The target is an Agenet-like domain-containing protein from Pseudomonadota.

Target sequence: MKSKIFLAAGILAALVTSASAQTVGDWVLGNYKGGAYWFPGVVEKTGNGTVTVVYDDGDRETVGLTAVRPYDWMIGMKVECNFQGQGNWYPGTISALAGETIGIAYDDGDKETTKTGRCRSR

Starting nanobody (VHH), numbered sequentially along the chain: EVQLQASGGGLVQAGGSLRLSCAASGSISSILTMAWYRQSPGKERELVAKSSDGGIIYADSVKGRFTISNDAAKNTVDLQMNSLKPEDTAVYYCNAFLRRYVGGRVVFEDVWGQGTQVTVSS

In silico complex, binder last:
Amino acid sequence: MKSKIFLAAGILAALVTSASAQTVGDWVLGNYKGGAYWFPGVVEKTGNGTVTVVYDDGDRETVGLTAVRPYDWMIGMKVECNFQGQGNWYPGTISALAGETIGIAYDDGDKETTKTGRCRSR
Amino acid sequence: EVQLQASGGGLVQAGGSLRLSCAASGSISSILTMAWYRQSPGKERELVAKSSDGGIIYADSVKGRFTISNDAAKNTVDLQMNSLKPEDTAVYYCNAFLRRYVGGRVVFEDVWGQGTQVTVSS
């Protein structure tokens, strides 16, 4: 039978992506306080089955590996952003991304250039 | 490098008000958060208020009495302290939490201003 040929070689390349999410000094998406949203953060320290993530507000969390995932934002993805930093979060699409600077085309037609830390994903 | 200059302390009667000011200079684009801490004799330094793009956090003991605010034109963060109590007596410190890139990796740093004494007499 030709089960899953697979995949084996091409899919084992997926193991590479999980390793990069835990390197000290690299960006990740962290599940901030176990809530519904994932925020950009930086790996400050790794432990035995844990990762310490520092967010833009200076908060740190030491969490299990299921609470971090690769920082994979790119142009065309949907996010929610804190428009003008005023505390209200609106859905939009990433229109530009360079380092920590992110451009957003909001669903209501507004546009903004802001910081990645003002945005979150589910 | 970032430098912080704090001012505005003094002696005040219980129930009175003071305003502390902290001015940041230098590589201020690296600043993620600005905060006020305080330290009473024999105690550990504790957070009073923190301001970031993610919002404002107050210690429970000062909520409703203290207000942190920013002046972007002057790169300052102020702490308005109302309804002061003798237990608010402490040295108050301004803090900036920085995120910098060194060799392509993120490094975090805390910068502290000089302390300013606040004394609340009963």
């Amino acid at each position: 039978m030709k089960s899953k040929i697979f995949l084996a070689a091409g899919i084992l390349a997926a193991l590479v992506t999980s390793a990069s999410a835990q390197t000290v000094g690299d960006w990740v998406l962290g599940n901030y306080k176990g809530g519904a949203y994932w925020f950009p953060g930086v790996v400050e320290k790794t432990g035995n089955g844990t990762v310490t993530v520092v967010y833009d507000d200076g908060d740190r969390e030491t969490v299990g590996l299921t609470a971090v995932r690769p920082y994979d934002w790119m142009i065309g993805m949907k996010v929610e952003c804190n428009f003008q930093g005023q505390g209200n979060w609106y859905p939009g699409t990433i229109s530009a991304l360079a380092g920590e600077t992110i451009g957003i085309a909001y669903d209501d037609g507004d546009k903004e250039t802001t910081k990645t830390g003002r945005c979150r994903s589910r | 490098e970032v430098q912080l200059q704090a001012s505005g302390g003094g002696l005040v009667q219980a129930g009175g008000s003071l305003r502390l000011s902290c001015a940041a200079s230098g590589s201020i684009s690296s600043i993620l958060t600005m905060a006020w801490y305080r330290q009473s004799p024999g105690k550990e330094r504790e957070l009073v208020a923190k301001s970031s793009d993610g919002g404002i956090i107050y210690a429970d003991s000062v909520k409703g009495r203290f207000t942190i605010s920013n002046d972007a034109a002057k790169n300052t963060v102020d702490l308005q302290m109302n309804s002061l109590k003798p237990e608010d007596t402490a040295v108050y410190y301004c803090n900036a939490f920085l995120r910098r890139y060194v060799g392509g990796r993120v490094v975090f740093e805390d910068v502290w201003g000089q302390g300013t004494q606040v004394t609340v007499s009963s």

All structures and binding effects described here are computational predictions, and none was measured experimentally.

## Mutant 1

With p.Leu32Tyr/p.Asp53Val in place, predicted binding is weaker than for the starting design, which remains the running best. Originally, Leu32 in CDR1 rests against target Asp56, and Asp53 in CDR2 forms salt bridges with target Lys115 and Arg118. The mutant cannot be placed reliably on the target. Either the added bulk or the lost charge pairing could be responsible.

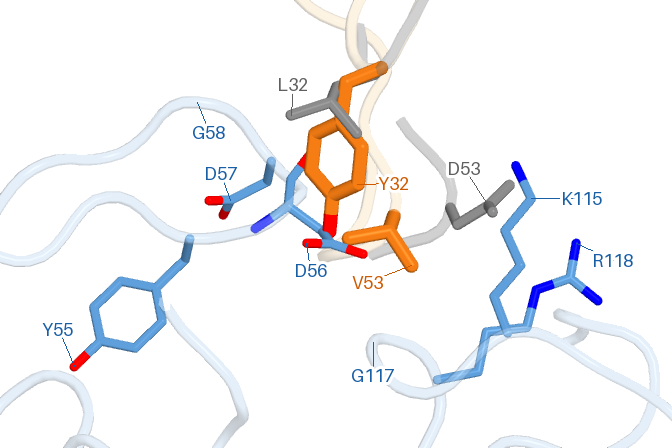
p.Leu32Tyr/p.Asp53Val is overlaid on the earlier pose near target Asp56, Lys115 and Arg118, with old side chains gray, new ones orange and target residues blue. Each close-up shows one of several predicted models, with close polar atoms joined by dashes; a bond that most other predictions lack is treated as absent in the text.

## Mutant 2

p.Asp53Pro/p.Gly54Thr is likely an improvement and becomes the running best. Pro53 gives up the salt bridges but lies against target Asp56, Gly117 and Arg118, and its backbone hydrogen-bonds to target Asn82. Where Gly54 had no stable contact, Thr54 meets target Phe39 and Trp89. The binder shifts, gaining a hydrogen bond from Thr33 to the target Asp56 backbone and losing that from Tyr101 to target Glu100. Closer packing and a stiffer loop may outweigh the lost charge pairing, though neither mutation can be credited separately.

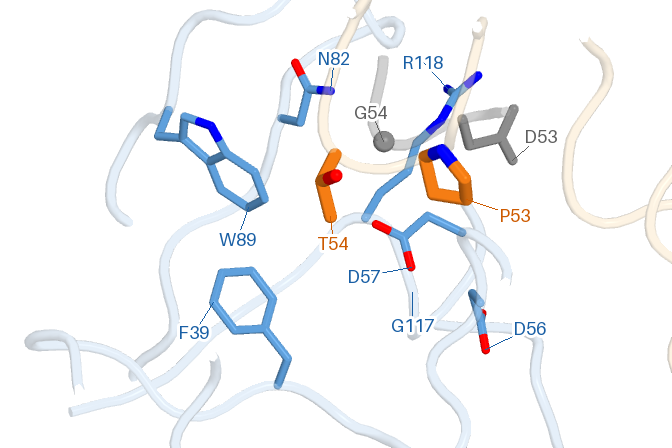
p.Asp53Pro/p.Gly54Thr is shown with target Phe39, Asp56, Asn82, Trp89 and Arg118.

## Mutant 3

The p.Val106Pro mutant's modelled grip on the target is much tighter than before, and the mutation is carried forward. Val106 in CDR3 touches target Gly25 and Val42, whereas Pro106 keeps only the latter. Nearby, Arg99 and Tyr101 now pack against target Glu100, and Tyr101 recovers its hydrogen bond there. Proline's own contacts do not explain the gain, so it may act by holding CDR3 in a favorable shape.

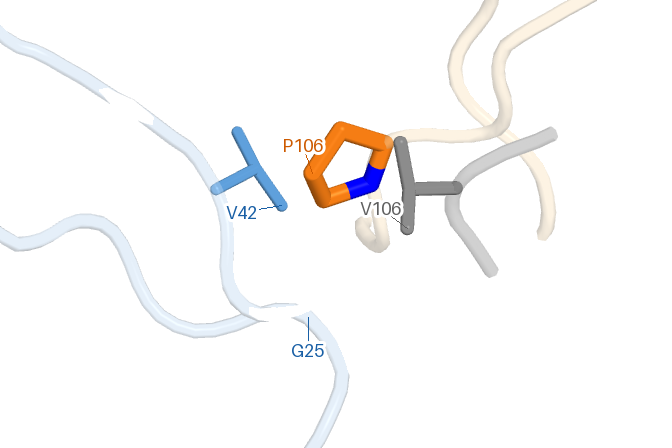
p.Val106Pro is shown with target Gly25 and Val42.

## Mutant 4

When p.Pro53Glu is put into the binder, predicted affinity falls, so Pro53 stays. Glu53 forms a salt bridge with target Arg118 but lacks proline's packing and the backbone hydrogen bond to target Asn82. The binder also moves, and Leu32 and Thr33 lose their hold on target Asp56. Fit appears to matter more here than complementary charge.

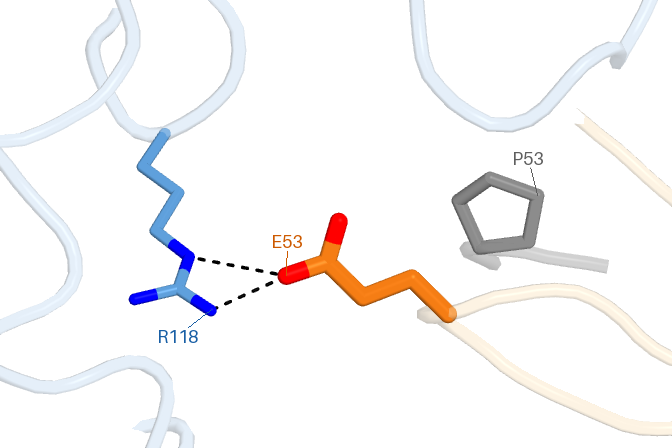
p.Pro53Glu is shown beside target Arg118, with the previous binder overlaid on the new pose.

## Mutant 5

With p.Thr54Glu/p.Arg99Lys in place, computed binding is far weaker than for the running best, and the pair is dropped. No dependable pose emerges. Glutamate would put a charge where Thr54 meets target Phe39 and Trp89. Lysine keeps the charge of Arg99 but lacks its flat guanidinium group, which may help it lie against target Trp27 while bridging target Asp56 and Glu100.

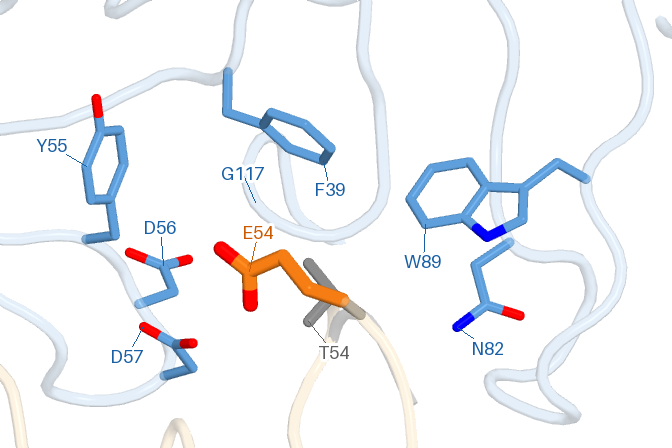
p.Thr54Glu is shown with target Phe39, Asp57 and Trp89.

## Mutant 6

p.Thr33Lys/p.Arg99Phe/p.Phe108Glu is likely a major setback and is not kept. The binding mode is uncertain, leaving only the former contacts as a guide. Phe99 cannot form arginine's salt bridges, Glu108 brings charge to the hydrophobic target Val42 and Val54, and Lys33 replaces a compact neighbor of target Asp56 and Asp57. Any of these could contribute.

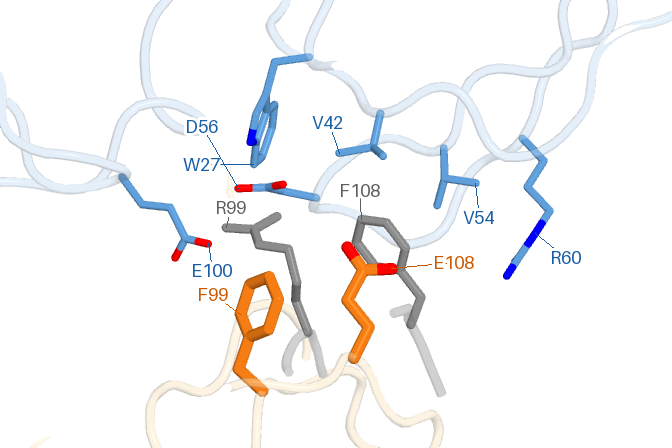
p.Arg99Phe/p.Phe108Glu is overlaid on the earlier pose near target Trp27, Val42, Val54, Asp56 and Glu100.

## Mutant 7

The p.Ser52Ile/p.Thr54Trp/p.Arg105Gln mutant's predicted grip is much looser than before, and the running best stands. Ile52 still touches target Asp57, and Trp54 adds target Tyr32 and Asp57 to threonine's partners. However, Gln105 loses arginine's hydrogen bond to the target Val24 backbone. Also lost are the hydrogen bonds from Thr33 and Pro53 to target Asp56 and Asn82, respectively, and the salt bridge from Lys50 to target Asp59. The extra bulk seems not to repay these polar losses.

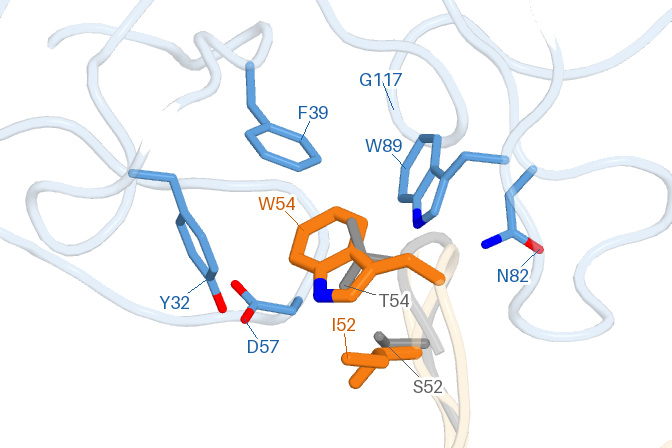
p.Ser52Ile/p.Thr54Trp is shown with target Tyr32, Phe39, Asp57 and Trp89.

## Mutant 8

When p.Leu32Asp is introduced, expected affinity falls sharply, so Leu32 is retained. The mutant has no well-defined pose. Because Leu32 lies against target Asp56, the probable cause is lost packing together with repulsion between neighboring carboxylates.

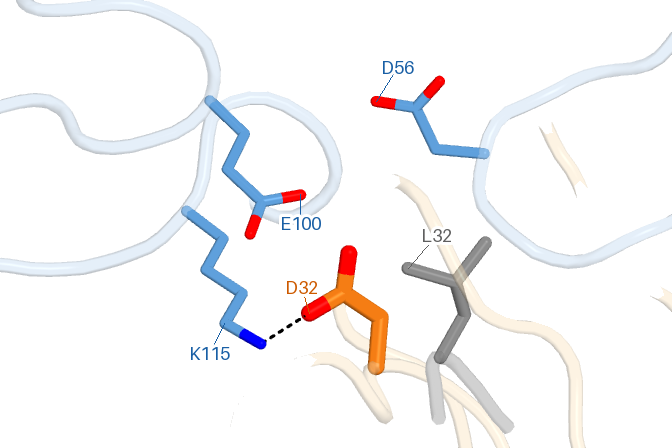
p.Leu32Asp is shown with target Asp56, Glu100 and Lys115.

## Mutant 9

With p.Thr33Phe/p.Tyr101Trp/p.Phe108Trp in place, predicted binding is stronger than for the running best, and all three mutations are adopted. Phe33 keeps contact with target Asp57 but forfeits threonine's hydrogen bond. Trp101 leaves target Glu100 for target Gly25, Trp27 and Val42, while Trp108 retains target Val42 and Val54 and extends to target Glu44. Elsewhere, Thr54 gains a hydrogen bond to target Asp57, and Lys50 loses its salt bridge. The larger rings may cover the nonpolar face of the target's strands more fully, but the individual contributions are unresolved.

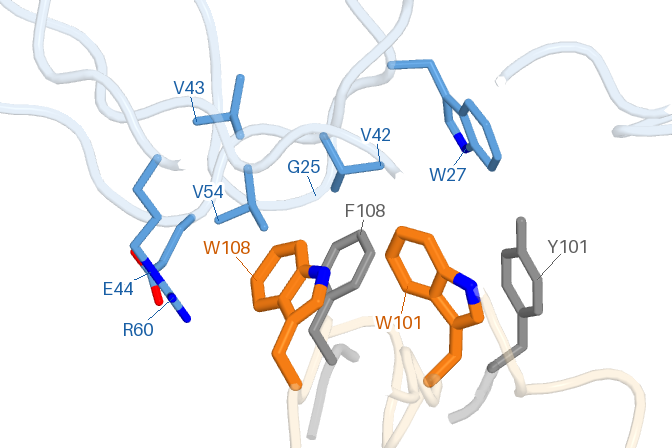
p.Tyr101Trp/p.Phe108Trp is shown with target Gly25, Trp27, Val42, Glu44 and Val54.

## Mutant 10

p.Phe33His is likely a setback, and Phe33 stays. His33 still lies against target Asp57 and adds a hydrogen bond to the target Asp56 backbone, while Ser52 loses contact with target Asp57. The new bond apparently fails to compensate for a more polar ring or the disturbed packing nearby.

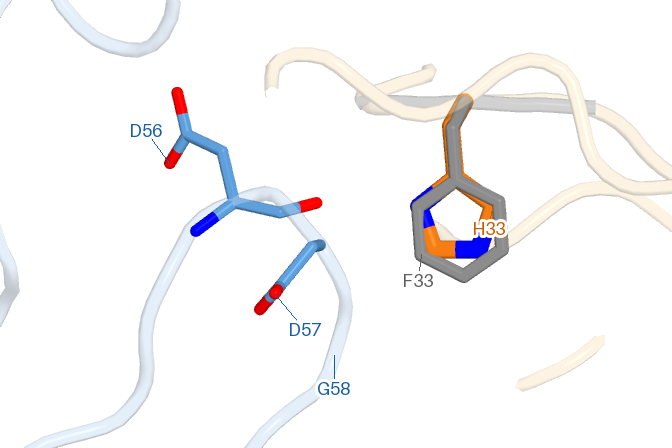
p.Phe33His is shown with target Asp56, Asp57 and Gly58.

## Mutant 11

The p.Pro53Asp/p.Thr54Gly/p.Trp108Phe mutant's computed grip is far looser than before, so these reversions are discarded. Asp53 recovers its salt bridges with target Lys115 and Arg118, but Gly54 no longer reaches target Phe39 or Trp89, and Phe108 lacks the contact with target Val42. Leu32 and Phe33 slip from target Asp56 and Asp57 to target Gly58. As in mutant 4, salt bridges seem a poor exchange for packing.

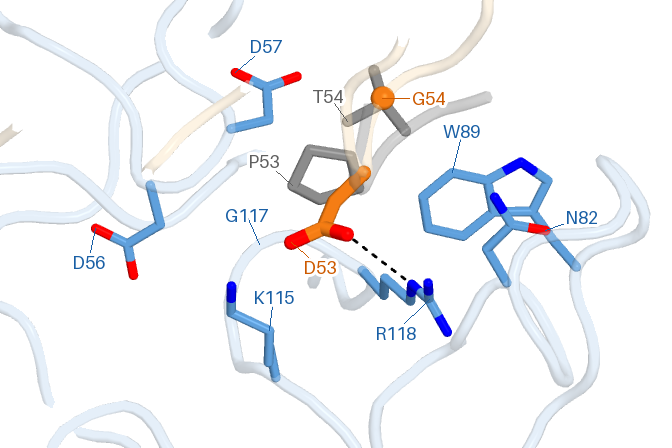
p.Pro53Asp/p.Thr54Gly is shown with target Asp57, Trp89, Lys115 and Arg118.

## Mutant 12

When p.Phe33Asn/p.Thr54Val/p.Ile56Ala is put into the binder, predicted affinity falls steeply, and none of the three is kept. Asn33 replaces ring packing on target Asp57 with a hydrogen bond to its backbone. Val54, similar to threonine in size but without the hydroxyl, loses the hydrogen bond to target Asp57 and the contact with target Phe39. Ala56 gives up only a glancing contact with target Gly85, so the other two mutations are the more plausible causes.

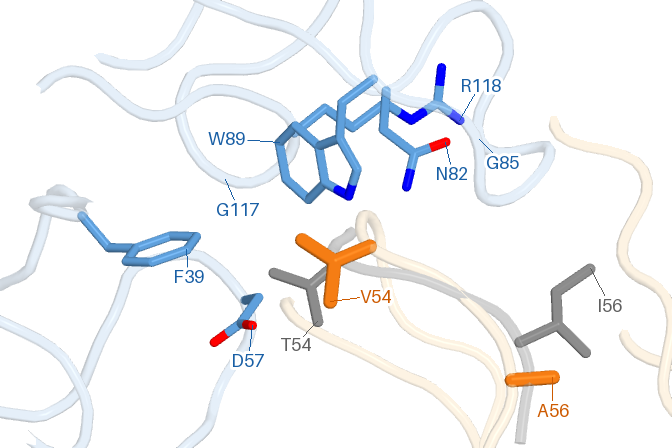
p.Thr54Val/p.Ile56Ala is shown with target Phe39, Asp57, Gly85 and Trp89.

## Mutant 13

With p.Phe33Ser/p.Gly55Ser in place, modelled binding is much weaker than for the running best, which is unchanged. Ser33 only grazes target Asp57 and Gly58, and Ser55 loses glycine's faint contact with target Asn82. Leu32 and Pro53 also part from target Asp56, and Lys50 loses its hydrogen bond to the target Asp57 backbone. Removing the ring may loosen the fit around this whole target loop, although an effect of Ser55 cannot be excluded.

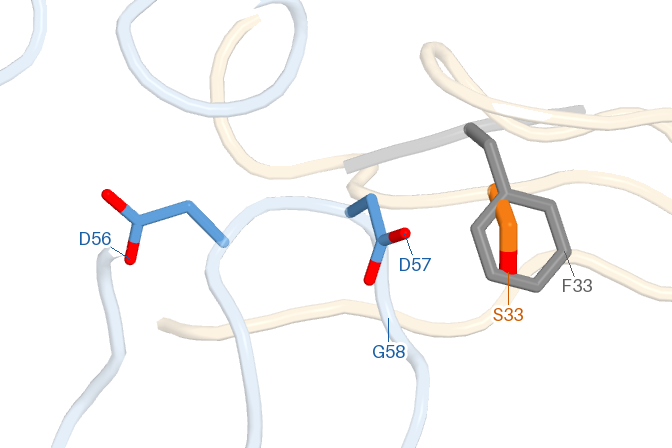
p.Phe33Ser is shown with target Asp56, Asp57 and Gly58.

## Mutant 14

p.Phe33Trp is likely a large setback and is not adopted. Trp33 keeps the packing against target Asp57 and adds a hydrogen bond to its backbone, while Ser52 loses contact with that residue. The larger ring may crowd the site, but the contacts alone do not account for so large a drop.

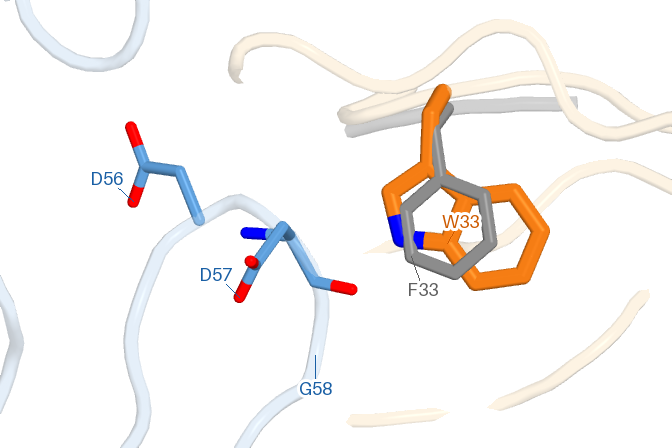
p.Phe33Trp is shown with target Asp56, Asp57 and Gly58.

## Mutant 15

The p.Leu32Tyr/p.Trp101Tyr mutant's predicted grip is far looser than before, and both mutations are set aside. No reliable pose shows what replaces the contacts of Leu32 with target Asp56, or of Trp101 with target Gly25, Trp27 and Val42. Tyr101 is compatible with earlier poses, whereas binder Tyr32 also occurs in the poorly placed mutant 1. This implicates position 32 without isolating it.

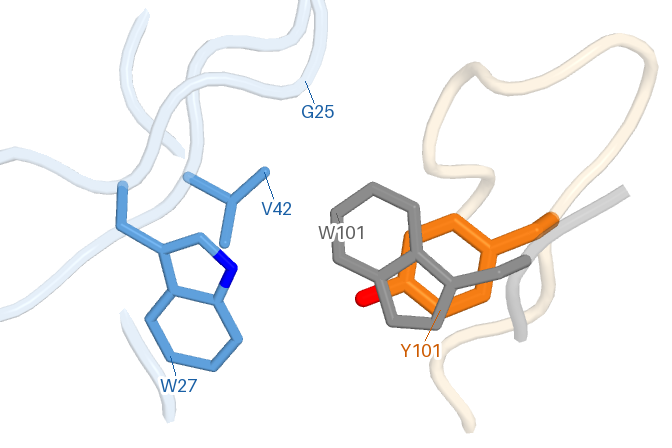
p.Trp101Tyr is overlaid on the earlier pose near target Gly25, Trp27 and Val42.

## Mutant 16

When p.Lys50Met/p.Pro53Ala/p.Phe97Lys is introduced, computed affinity falls markedly, and the running best is retained. The complex cannot be modelled with confidence. Methionine lacks the amine with which Lys50 can bond to the target Asp57 backbone, alanine offers less surface and rigidity than Pro53, and lysine places a flexible, charged chain where Phe97 covers target Gly58. Their separate effects are unknown.

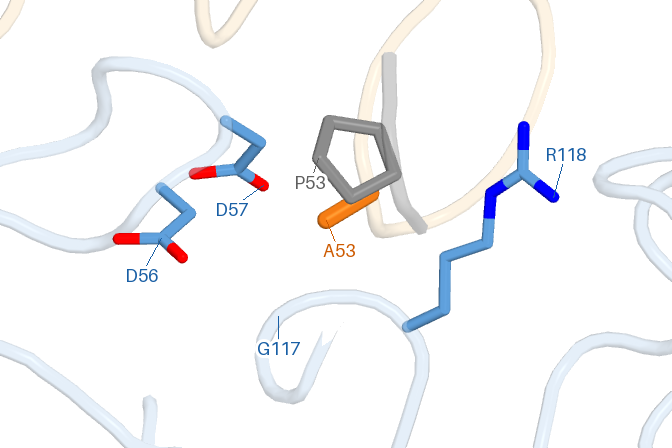
p.Pro53Ala is overlaid on the earlier pose near target Asp56, Asp57, Gly117 and Arg118.

## Final design and target preferences

The overall best is mutant 9, which carries p.Thr33Phe/p.Asp53Pro/p.Gly54Thr/p.Tyr101Trp/p.Val106Pro/p.Phe108Trp relative to the start. It is predicted to bind far better than the starting design, with a confidently modelled interface.

Final sequence: EVQLQASGGGLVQAGGSLRLSCAASGSISSILFMAWYRQSPGKERELVAKSSPTGIIYADSVKGRFTISNDAAKNTVDLQMNSLKPEDTAVYYCNAFLRRWVGGRPVWEDVWGQGTQVTVSS

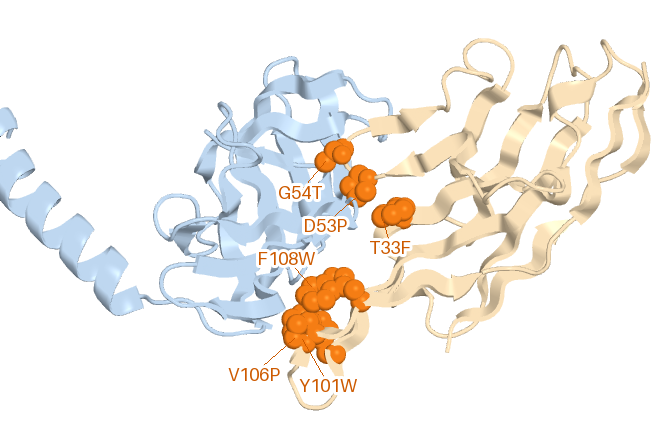
The final complex is shown with the target pale blue, the binder pale orange and side chains that differ from the start as orange spheres.

The predictions favor a binder that fits closely around target Asp56, Asp57 and Gly58, using Leu32, Phe33, Ser52 and Phe97 for packing and Lys50 for a hydrogen bond to the backbone. In CDR2, they favor rigid Pro53 against target Gly117 and Arg118, together with small, hydroxyl-bearing Thr54, which reaches target Phe39 and Trp89 while bonding to target Asp57. In CDR3, they favor Arg99 bridging target Asp56 and Glu100, large aromatic residues at 101 and 108 around target Val42, and proline at 106, the only gain traced to a single mutation.

Single mutations argue against an acidic residue at binder position 32 or 53, and against histidine or tryptophan in place of Phe33. Less directly, combined mutations disfavor tyrosine at 32, serine or asparagine at 33, replacement of Thr54 or Arg99, and charge at 97 or 108. Across these predictions, an added salt bridge or hydrogen bond seldom helps when it costs the surrounding packing.